A phenylalanine in a surface loop of acylphosphatase from Chloroflexota lay at the centre of the site, surrounded by side chains from both chains of an antibody Fv. All structures and effects described here were computed by comparing predicted interfaces, and none was measured.

Target sequence: MTPNSELAAVRAVVQGRVQGVFFRASVCWRARELALSGYVRNLPGGEAVEVRAEGERNRLEQLVNYLHKGPPAARVKRVETDWSGHTGEYTGFNIRY

Starting Fv: VH: QVQLVQSGAEVKKPGSSVKVSCKASGGSFSLSFISWVRQAPGQGLEWMGGIISFIDFINYAQKFQGRVTITADESTSTAYMELSSLRSEDTAVYYCARQDLGSSVSAMDVWGQGTTVTVSS VL: QSVLTQPPSVSEAPRQRVTISCSGSSSNIERNDVNWYQQLPGKAPKLLIYYDDKRPSGVSDRFSGSKSGTSASLAISGLQSEDEADYYCAAGINDDGGAVFGGGTQLTVL

The two are predicted to dock like this:
Amino acid sequence: MTPNSELAAVRAVVQGRVQGVFFRASVCWRARELALSGYVRNLPGGEAVEVRAEGERNRLEQLVNYLHKGPPAARVKRVETDWSGHTGEYTGFNIRY
Amino acid sequence: QVQLVQSGAEVKKPGSSVKVSCKASGGSFSLSFISWVRQAPGQGLEWMGGIISFIDFINYAQKFQGRVTITADESTSTAYMELSSLRSEDTAVYYCARQDLGSSVSAMDVWGQGTTVTVSS
Amino acid sequence: QSVLTQPPSVSEAPRQRVTISCSGSSSNIERNDVNWYQQLPGKAPKLLIYYDDKRPSGVSDRFSGSKSGTSASLAISGLQSEDEADYYCAAGINDDGGAVFGGGTQLTVL
Repeated sequence: MTPNSELAAVRAVVQGRVQGVFFRASVCWRARELALSGYVRNLPGGEAVEVRAEGERNRLEQLVNYLHKGPPAARVKRVETDWSGHTGEYTGFNIRY
Repeated sequence: QVQLVQSGAEVKKPGSSVKVSCKASGGSFSLSFISWVRQAPGQGLEWMGGIISFIDFINYAQKFQGRVTITADESTSTAYMELSSLRSEDTAVYYCARQDLGSSVSAMDVWGQGTTVTVSS
Repeated sequence: QSVLTQPPSVSEAPRQRVTISCSGSSSNIERNDVNWYQQLPGKAPKLLIYYDDKRPSGVSDRFSGSKSGTSASLAISGLQSEDEADYYCAAGINDDGGAVFGGGTQLTVL
């Protein structure tokens, strides 16, 4: 069994009513509380958000679980994830435009 | 009990600037989106912009882009709105209002008492 | 000019029902949540309805909201003199925290 403290990276694409509902802000807040690094941004077309995050695997899993719900005004239809190795390329967690 | 308390009324000359404060108590400032909304005499409500200080997120209404600056100080739980190059049409009551990101209520559910700004020569 | 269109005024007798309309577009009302605010004379606005049809704690069930397509409506039943106020619809836009307001409707209880 891999220890929960193992470092990892995840890319998530969240589809649904996820723009204009504070989705990016809520993800940023949650990721910073989990001590994760990376970013969140709106994707073109108005119906998707991209999240890239790095940190402890168990905290990344908590973030991904949150992405299935989002803030109260959001209506998440699906979350697609792609897991990879930790790169260390991010400082902090930020909203990108 | 969440409260927003604003700074007092101001009388300003055209061309000057005004900075209005909005101090929050009784809730999580870092989870709040603090909006600024103004109301000219006899007119309706107009959203100007807002801030989530914890993540350095600021959004301005296009009409006010370039004239409004919104800031916050987490250590005092205070948001600020500065409107520059004042004109007589900027005479209004300026409100701050908050939306709580952690609440199921996704609207401006708490409002300050309003700050009257009068611009006259 | 307000982005959302409301009648400037409505009036109705005590104990009756009144409806206040709010017309918008696909970029605001249709795609985003509609909120309603009550503003008593000389007071700050107060939230009455959020998410199109939900009431916050402490708001009477005499107030109800609805939305269809690009239009929203606030209904007030059992009208009381205390309901005399200005009523504003507001809709989100696809920019976090952004809102557009109606021009407001002055309610008179005759």

Numbering runs sequentially along each chain and follows no antibody scheme. Binder residues are labelled heavy or light, and all others belong to the target. Initially the phenylalanine, F22, met heavy F33, I52, Q99 and L101, while light D96 hydrogen-bonded to the backbone of its loop. CDR-H2 lay against the helix carrying A25 and W29, and light D33 paired with R17.

## Step 1: Light 32

Light N32->R replaced a CDR-L1 asparagine that only grazed R17. The mutation appeared to boost predicted binding, and the variant became the running best. The arginine merely brushed G20, so its own contacts did not explain the gain. Adjustments elsewhere, including a new salt bridge from heavy D56 to target R32, may have contributed.

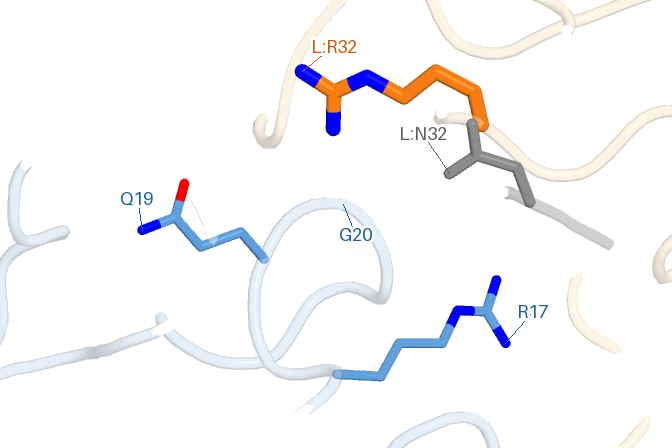
Light N32->R is shown with the old side chain in gray, the new one in orange, and target R17, Q19 and G20 in blue. Throughout, dashed lines are the polar contacts of just the one model drawn; a bond that most other predictions lack is treated as absent in the text.

## Step 2: Light 31 and 33

In light R31->K/D33->L, the arginine had skirted Q19 and G46, and the aspartate had formed the salt bridge with R17. Predicted affinity decreased relative to the running best, and the pair was dropped. The lysine made only glancing contacts, while the leucine rested against R17 and A73. A hydrocarbon cannot balance an arginine's charge, which was the likelier cost.

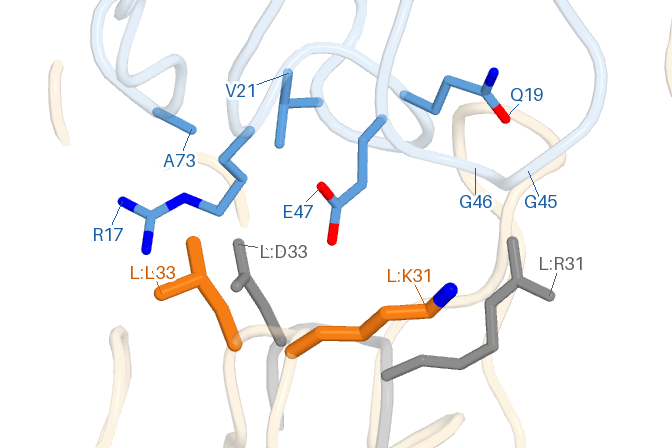
Light R31->K/D33->L is shown near target R17, Q19, G45 and A73.

## Step 3: Heavy 55 and 101

Heavy I55->V/L101->F shortened a CDR-H2 residue touching A25, C28, W29 and R32 of the target, and enlarged a CDR-H3 residue touching F22 and A25. As modelled, the variant might well have bound as tightly as the running best, which was retained. The pose shifted, leaving the valine against C28 and I95, while the phenylalanine added S26. Gains and losses may have cancelled.

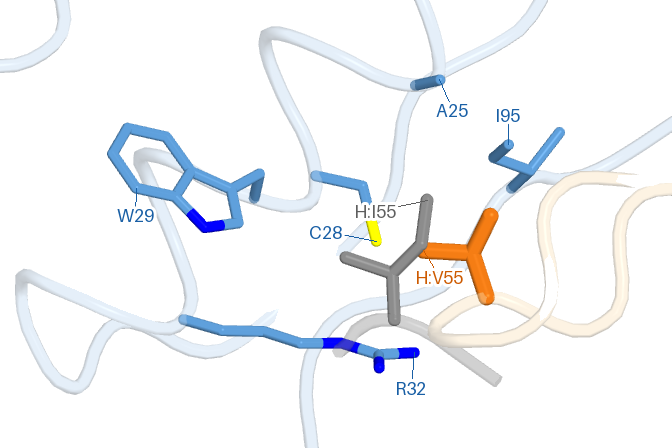
Heavy I55->V is shown with target A25, C28, W29, R32 and I95.

## Step 4: Heavy 55 and 106

Heavy I55->W/S106->V changed the same helix-facing isoleucine, along with a CDR-H3 serine that scarcely reached A73. The variant was predicted to bind more avidly than the running best and replaced it. In a shifted pose, the tryptophan covered A25, S26 and W29, the valine met V21, and light R32 hydrogen-bonded to Q19. A broad indole can lie over small helix residues, and valine suits a nonpolar neighbour, so either mutation could have helped.

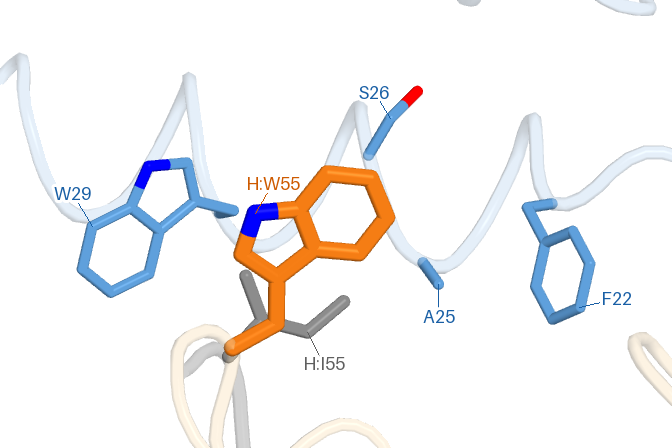
Heavy I55->W is shown with target F22, A25, S26 and W29, the old binder overlaid on the new pose.

## Step 5: Heavy 55 and light 94

Heavy W55->V/light N94->S removed that tryptophan and a CDR-L3 asparagine whose backbone hydrogen-bonded to G20, R24 and N42. Predicted affinity was severely compromised, and neither mutation was kept. The valine still reached A25, C28 and W29, but the pose moved and the serine had no lasting contact. Since the lost light-chain bonds at this position used the backbone, the loop had probably been displaced.

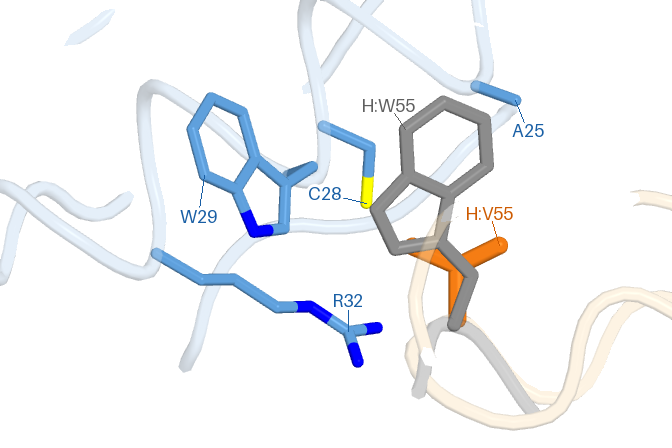
Heavy W55->V is shown with target A25, C28, W29 and R32, the old binder overlaid on the new pose.

## Step 6: Arginine at heavy 104

Heavy S104->R altered a CDR-H3 serine at the fringe of R17, P72, A73 and R75. Predicted binding held steady, and the serine stayed. The arginine came close to the like charge of R75 without evident penalty, perhaps because water screened the charges at the interface edge.

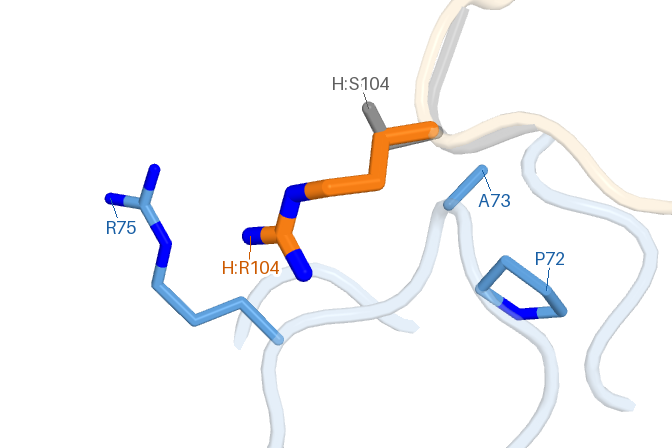
Heavy S104->R is shown beside target P72, A73 and R75.

## Step 7: Heavy 55 and 57

Heavy W55->I/F57->K exchanged two CDR-H2 aromatics, the first lying over A25, S26 and W29 and the second against A25 and I95. The pair appeared to compromise predicted binding badly and was discarded. The pose shifted, the isoleucine kept only A25, and the lysine lay against Y97 and hydrogen-bonded to it. That bond probably could not repay the lost aromatic cover.

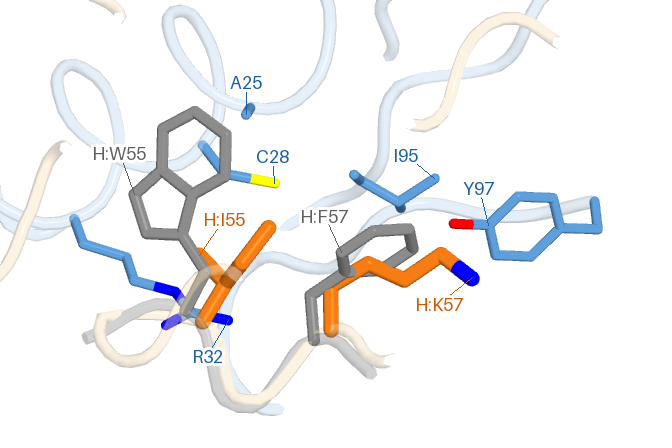
Heavy W55->I/F57->K is shown with target A25, I95 and Y97, the old binder overlaid on the new pose.

## Step 8: Heavy 106 and light 96

In heavy V106->F/light D96->F, the valine had touched V21, and the aspartate had hydrogen-bonded to the backbone of G20, V21, F22 and A25. Computed affinity fell steeply, leaving the running best unchanged. The complex could not be modelled reliably, so no new contacts could be assigned. A phenyl ring cannot replace a carboxylate's hydrogen bonds, although crowding at either position was also possible.

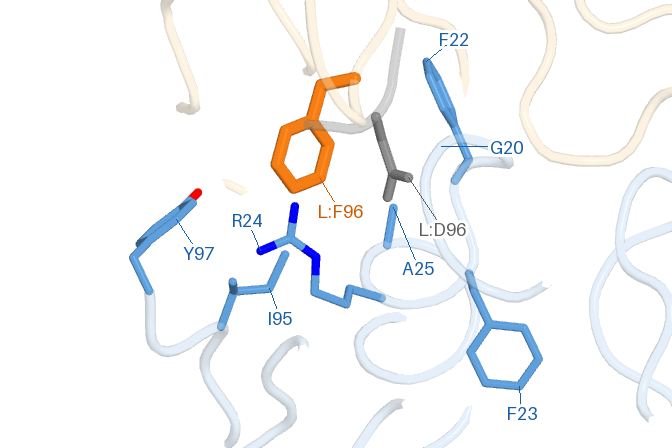
Light D96->F is shown with target G20, F22, R24 and A25.

## Step 9: Alanine at heavy 104

Heavy S104->A removed the hydroxyl from the serine bordering R17, P72, A73 and R75. Taken alone, the variant was expected to bind about as tightly as the running best, and it was not adopted. The alanine still skimmed R17, P72 and A73, suggesting that the hydroxyl had contributed little.

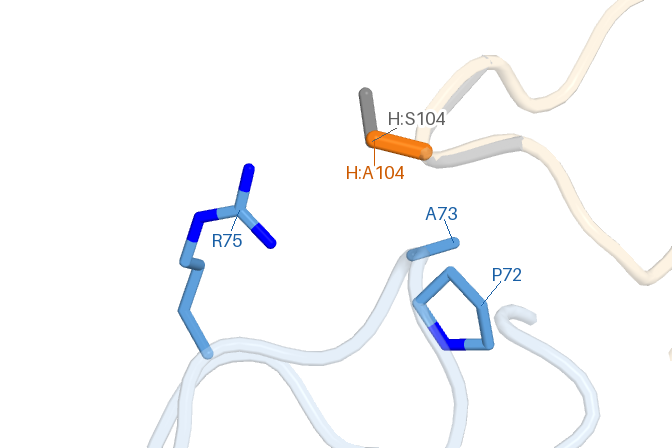
Heavy S104->A is shown beside target P72, A73 and R75.

## Step 10: Asparagine at heavy 104

Heavy S104->N placed an amide at the same loosely engaged position. This variant was predicted to bind about as well as the running best, which again stood. The asparagine kept the serine's faint contacts, though light R32 lost Q19 and light Y51 lost R17. The position seemed too peripheral to discriminate among these side chains.

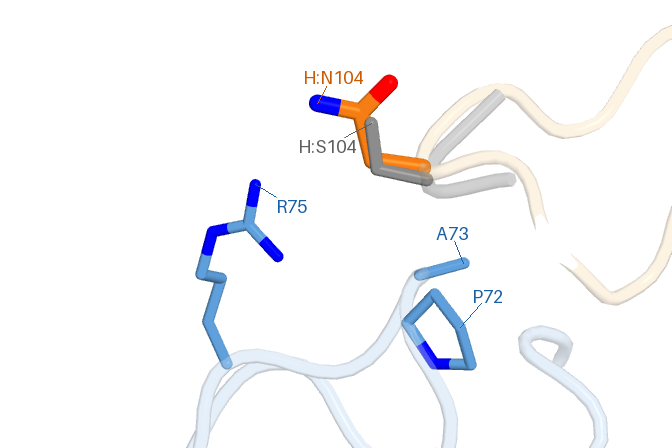
Heavy S104->N is shown beside target P72, A73 and R75.

## Step 11: Heavy 33 and light 51

Heavy F33->Q/light Y51->Q replaced a CDR-H1 ring against F22 and a CDR-L2 ring against R17. Predicted affinity was compromised, so both rings stayed. Heavy Q33 still met F22, whereas light Q51 had no stable partner. Flat rings suit both phenyl and guanidinium groups, and flexible glutamine was probably a poorer surface at one or both sites.

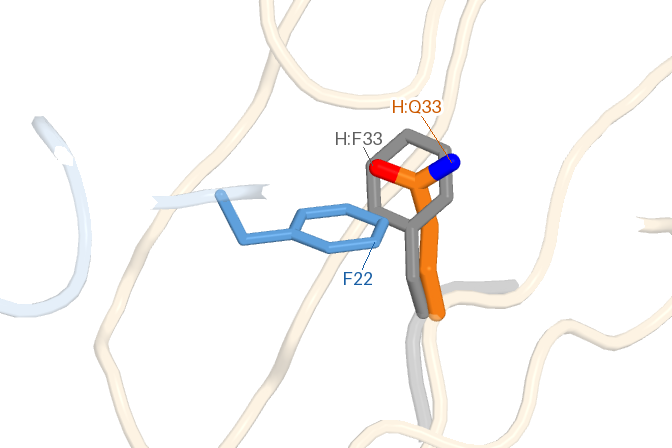
Heavy F33->Q is shown against target F22.

## Step 12: Light 97

Light G97->H added a side chain to a CDR-L3 glycine in marginal contact with F22. Modelled binding weakened, and the glycine was kept. The histidine pressed against F22, but light N94 lost its hydrogen bonds to R24 and N42, and light D96 lost its bond to V21. The added bulk probably disturbed the loop that positioned them.

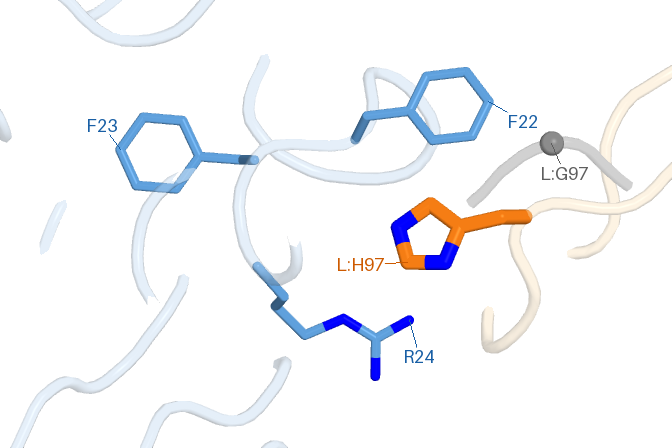
Light G97->H is shown with target F22, F23 and R24.

## Step 13: Heavy 101 and light 33

Heavy L101->G/light D33->Y removed a leucine touching F22 and the aspartate paired with R17. The mutations appeared to reduce predicted binding greatly and were rejected. The glycine made no persistent contact, and heavy Q99 also left F22. The tyrosine lay against R17 and A73 and hydrogen-bonded to the A73 backbone, apparently too little to offset the lost packing and charge pair.

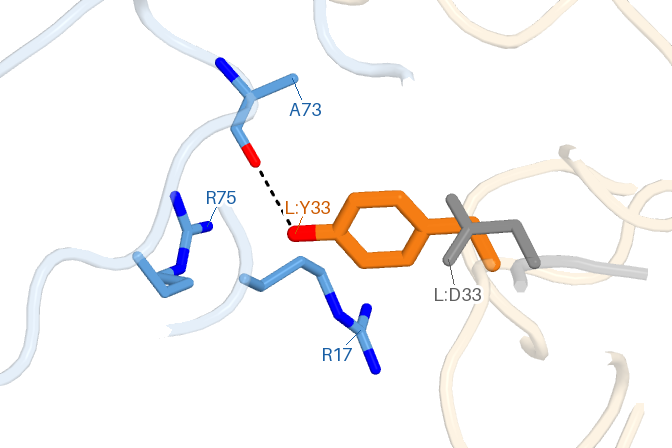
Light D33->Y is shown with target R17, A73 and R75.

## Step 14: Light 93 and 96

Light I93->V/D96->S trimmed an isoleucine that brushed G20 and the aspartate that held the backbone around F22. Predicted affinity dropped far below that of the running best, and the pair was abandoned. The valine lost touch with the target, the serine only grazed F22, and light N94 lost its bonds to R24 and N42. The missing carboxylate was the likelier cause, although it was not tested alone.

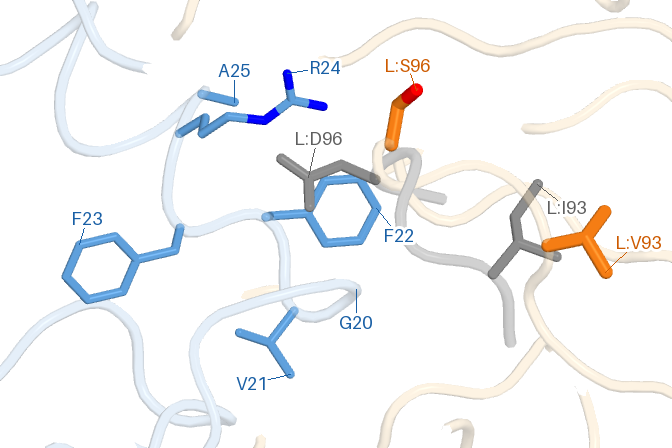
Light I93->V/D96->S is shown with target G20 through A25.

## Step 15: Heavy 30 and 33

Heavy S30->R/F33->Y changed a CDR-H1 serine with no regular target contact and the phenylalanine against F22. By prediction, the variant might well have bound more tightly, and it became the running best. The arginine remained unengaged and the tyrosine kept F22, while light D96 gained packing against G20 and a salt bridge with R24. The benefit may have been indirect, and could not be assigned to either mutation.

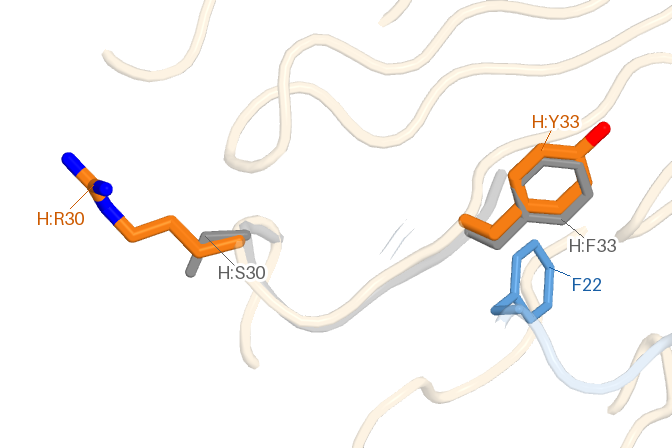
Heavy S30->R/F33->Y is shown with target F22.

## Step 16: Light 33 and 92

Light D33->L/G92->S replaced the salt-bridge partner of R17 and a CDR-L3 glycine that did not engage the target. The variant was expected to bind less avidly than the running best and was set aside. The leucine touched R17, the serine found no partner, and light R32 lost its bond to Q19. As in step 2, the lost charge pair was the probable reason.

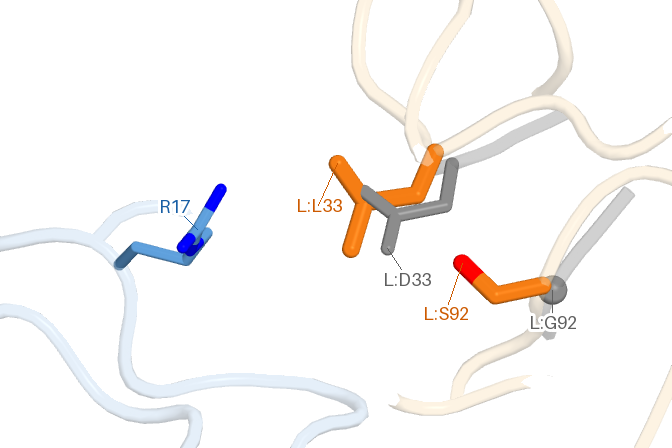
Light D33->L/G92->S is shown with target R17.

## Step 17: Heavy 55 and 102

Heavy W55->L/G102->Y changed the tryptophan over A25, S26 and W29 and a CDR-H3 glycine just reaching P72. Predicted affinity was heavily compromised, and neither mutation was carried forward. The leucine met A25 and C28, and the tyrosine met S26 and W29, but the pose shifted and heavy F57 left F22, A25 and I95. A ring supplied from another loop apparently could not substitute for the tryptophan.

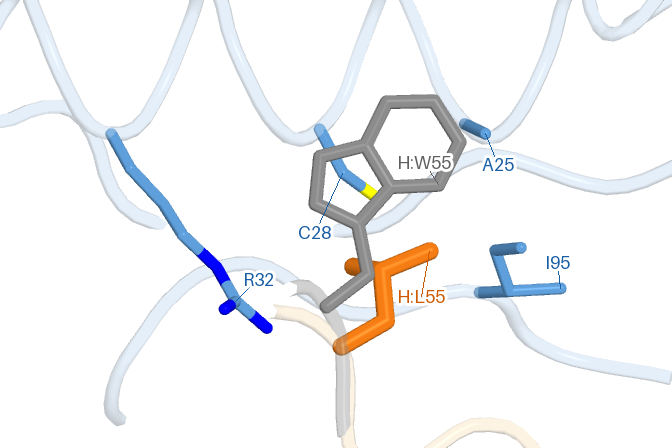
Heavy W55->L is shown with target A25, C28, R32 and I95, the old binder overlaid on the new pose.

## Step 18: Light 31

Light R31->K exchanged an arginine resting against G45 for another basic residue. Computed binding held steady, and the arginine remained. The lysine touched G45 only faintly, suggesting that this contact mattered little and that light D33->L had caused the loss in step 2.

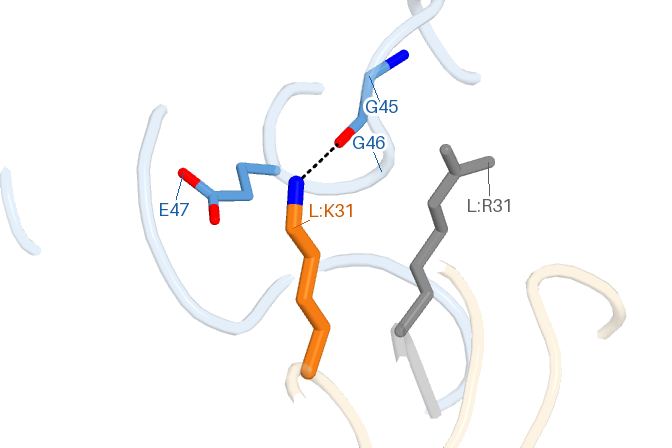
Light R31->K is shown beside target G45, G46 and E47.

## What the target favored

The best design came from step 15 and carried light N32->R and heavy S30->R/F33->Y/I55->W/S106->V. It was predicted to bind far better than the starting Fv, with a confidently modelled interface.

Final Fv: VH: QVQLVQSGAEVKKPGSSVKVSCKASGGSFRLSYISWVRQAPGQGLEWMGGIISFWDFINYAQKFQGRVTITADESTSTAYMELSSLRSEDTAVYYCARQDLGSSVVAMDVWGQGTTVTVSS VL: QSVLTQPPSVSEAPRQRVTISCSGSSSNIERRDVNWYQQLPGKAPKLLIYYDDKRPSGVSDRFSGSKSGTSASLAISGLQSEDEADYYCAAGINDDGGAVFGGGTQLTVL

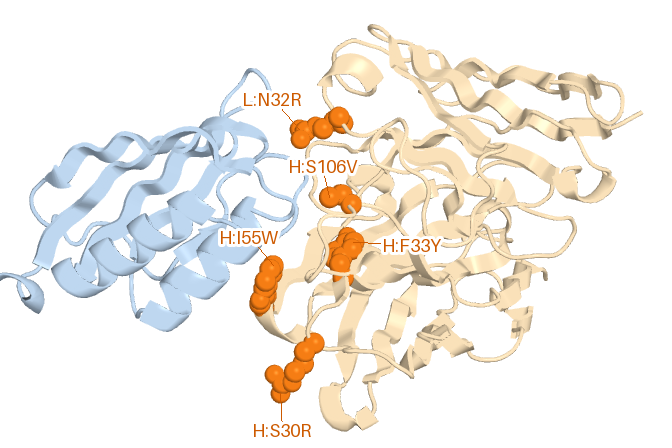
The whole final complex is shown with the target in pale blue, the binder in pale orange, and side chains that differ from the start as orange spheres.

The predictions favored a largely aromatic and aliphatic enclosure for F22, built from heavy Y33, I52, F57, Q99 and L101. Along the helix they favored a broad ring at heavy 55, spanning A25, S26 and W29. On the light chain they favored aspartate at 96 for the loop backbone and R24, supported by light N94 and a glycine at light 97. They also favored aspartate at light 33 opposite R17, with the ring of light Y51 alongside.

Heavy 104 tolerated every replacement tried, and light 31 accepted lysine. The changes to avoid, inferred mostly from paired mutations, were removing either aspartate, returning heavy 55 to an aliphatic residue, stripping nonpolar surface from around F22, and adding bulk at light 97. New contacts did not rescue predicted binding when they came at the expense of these features.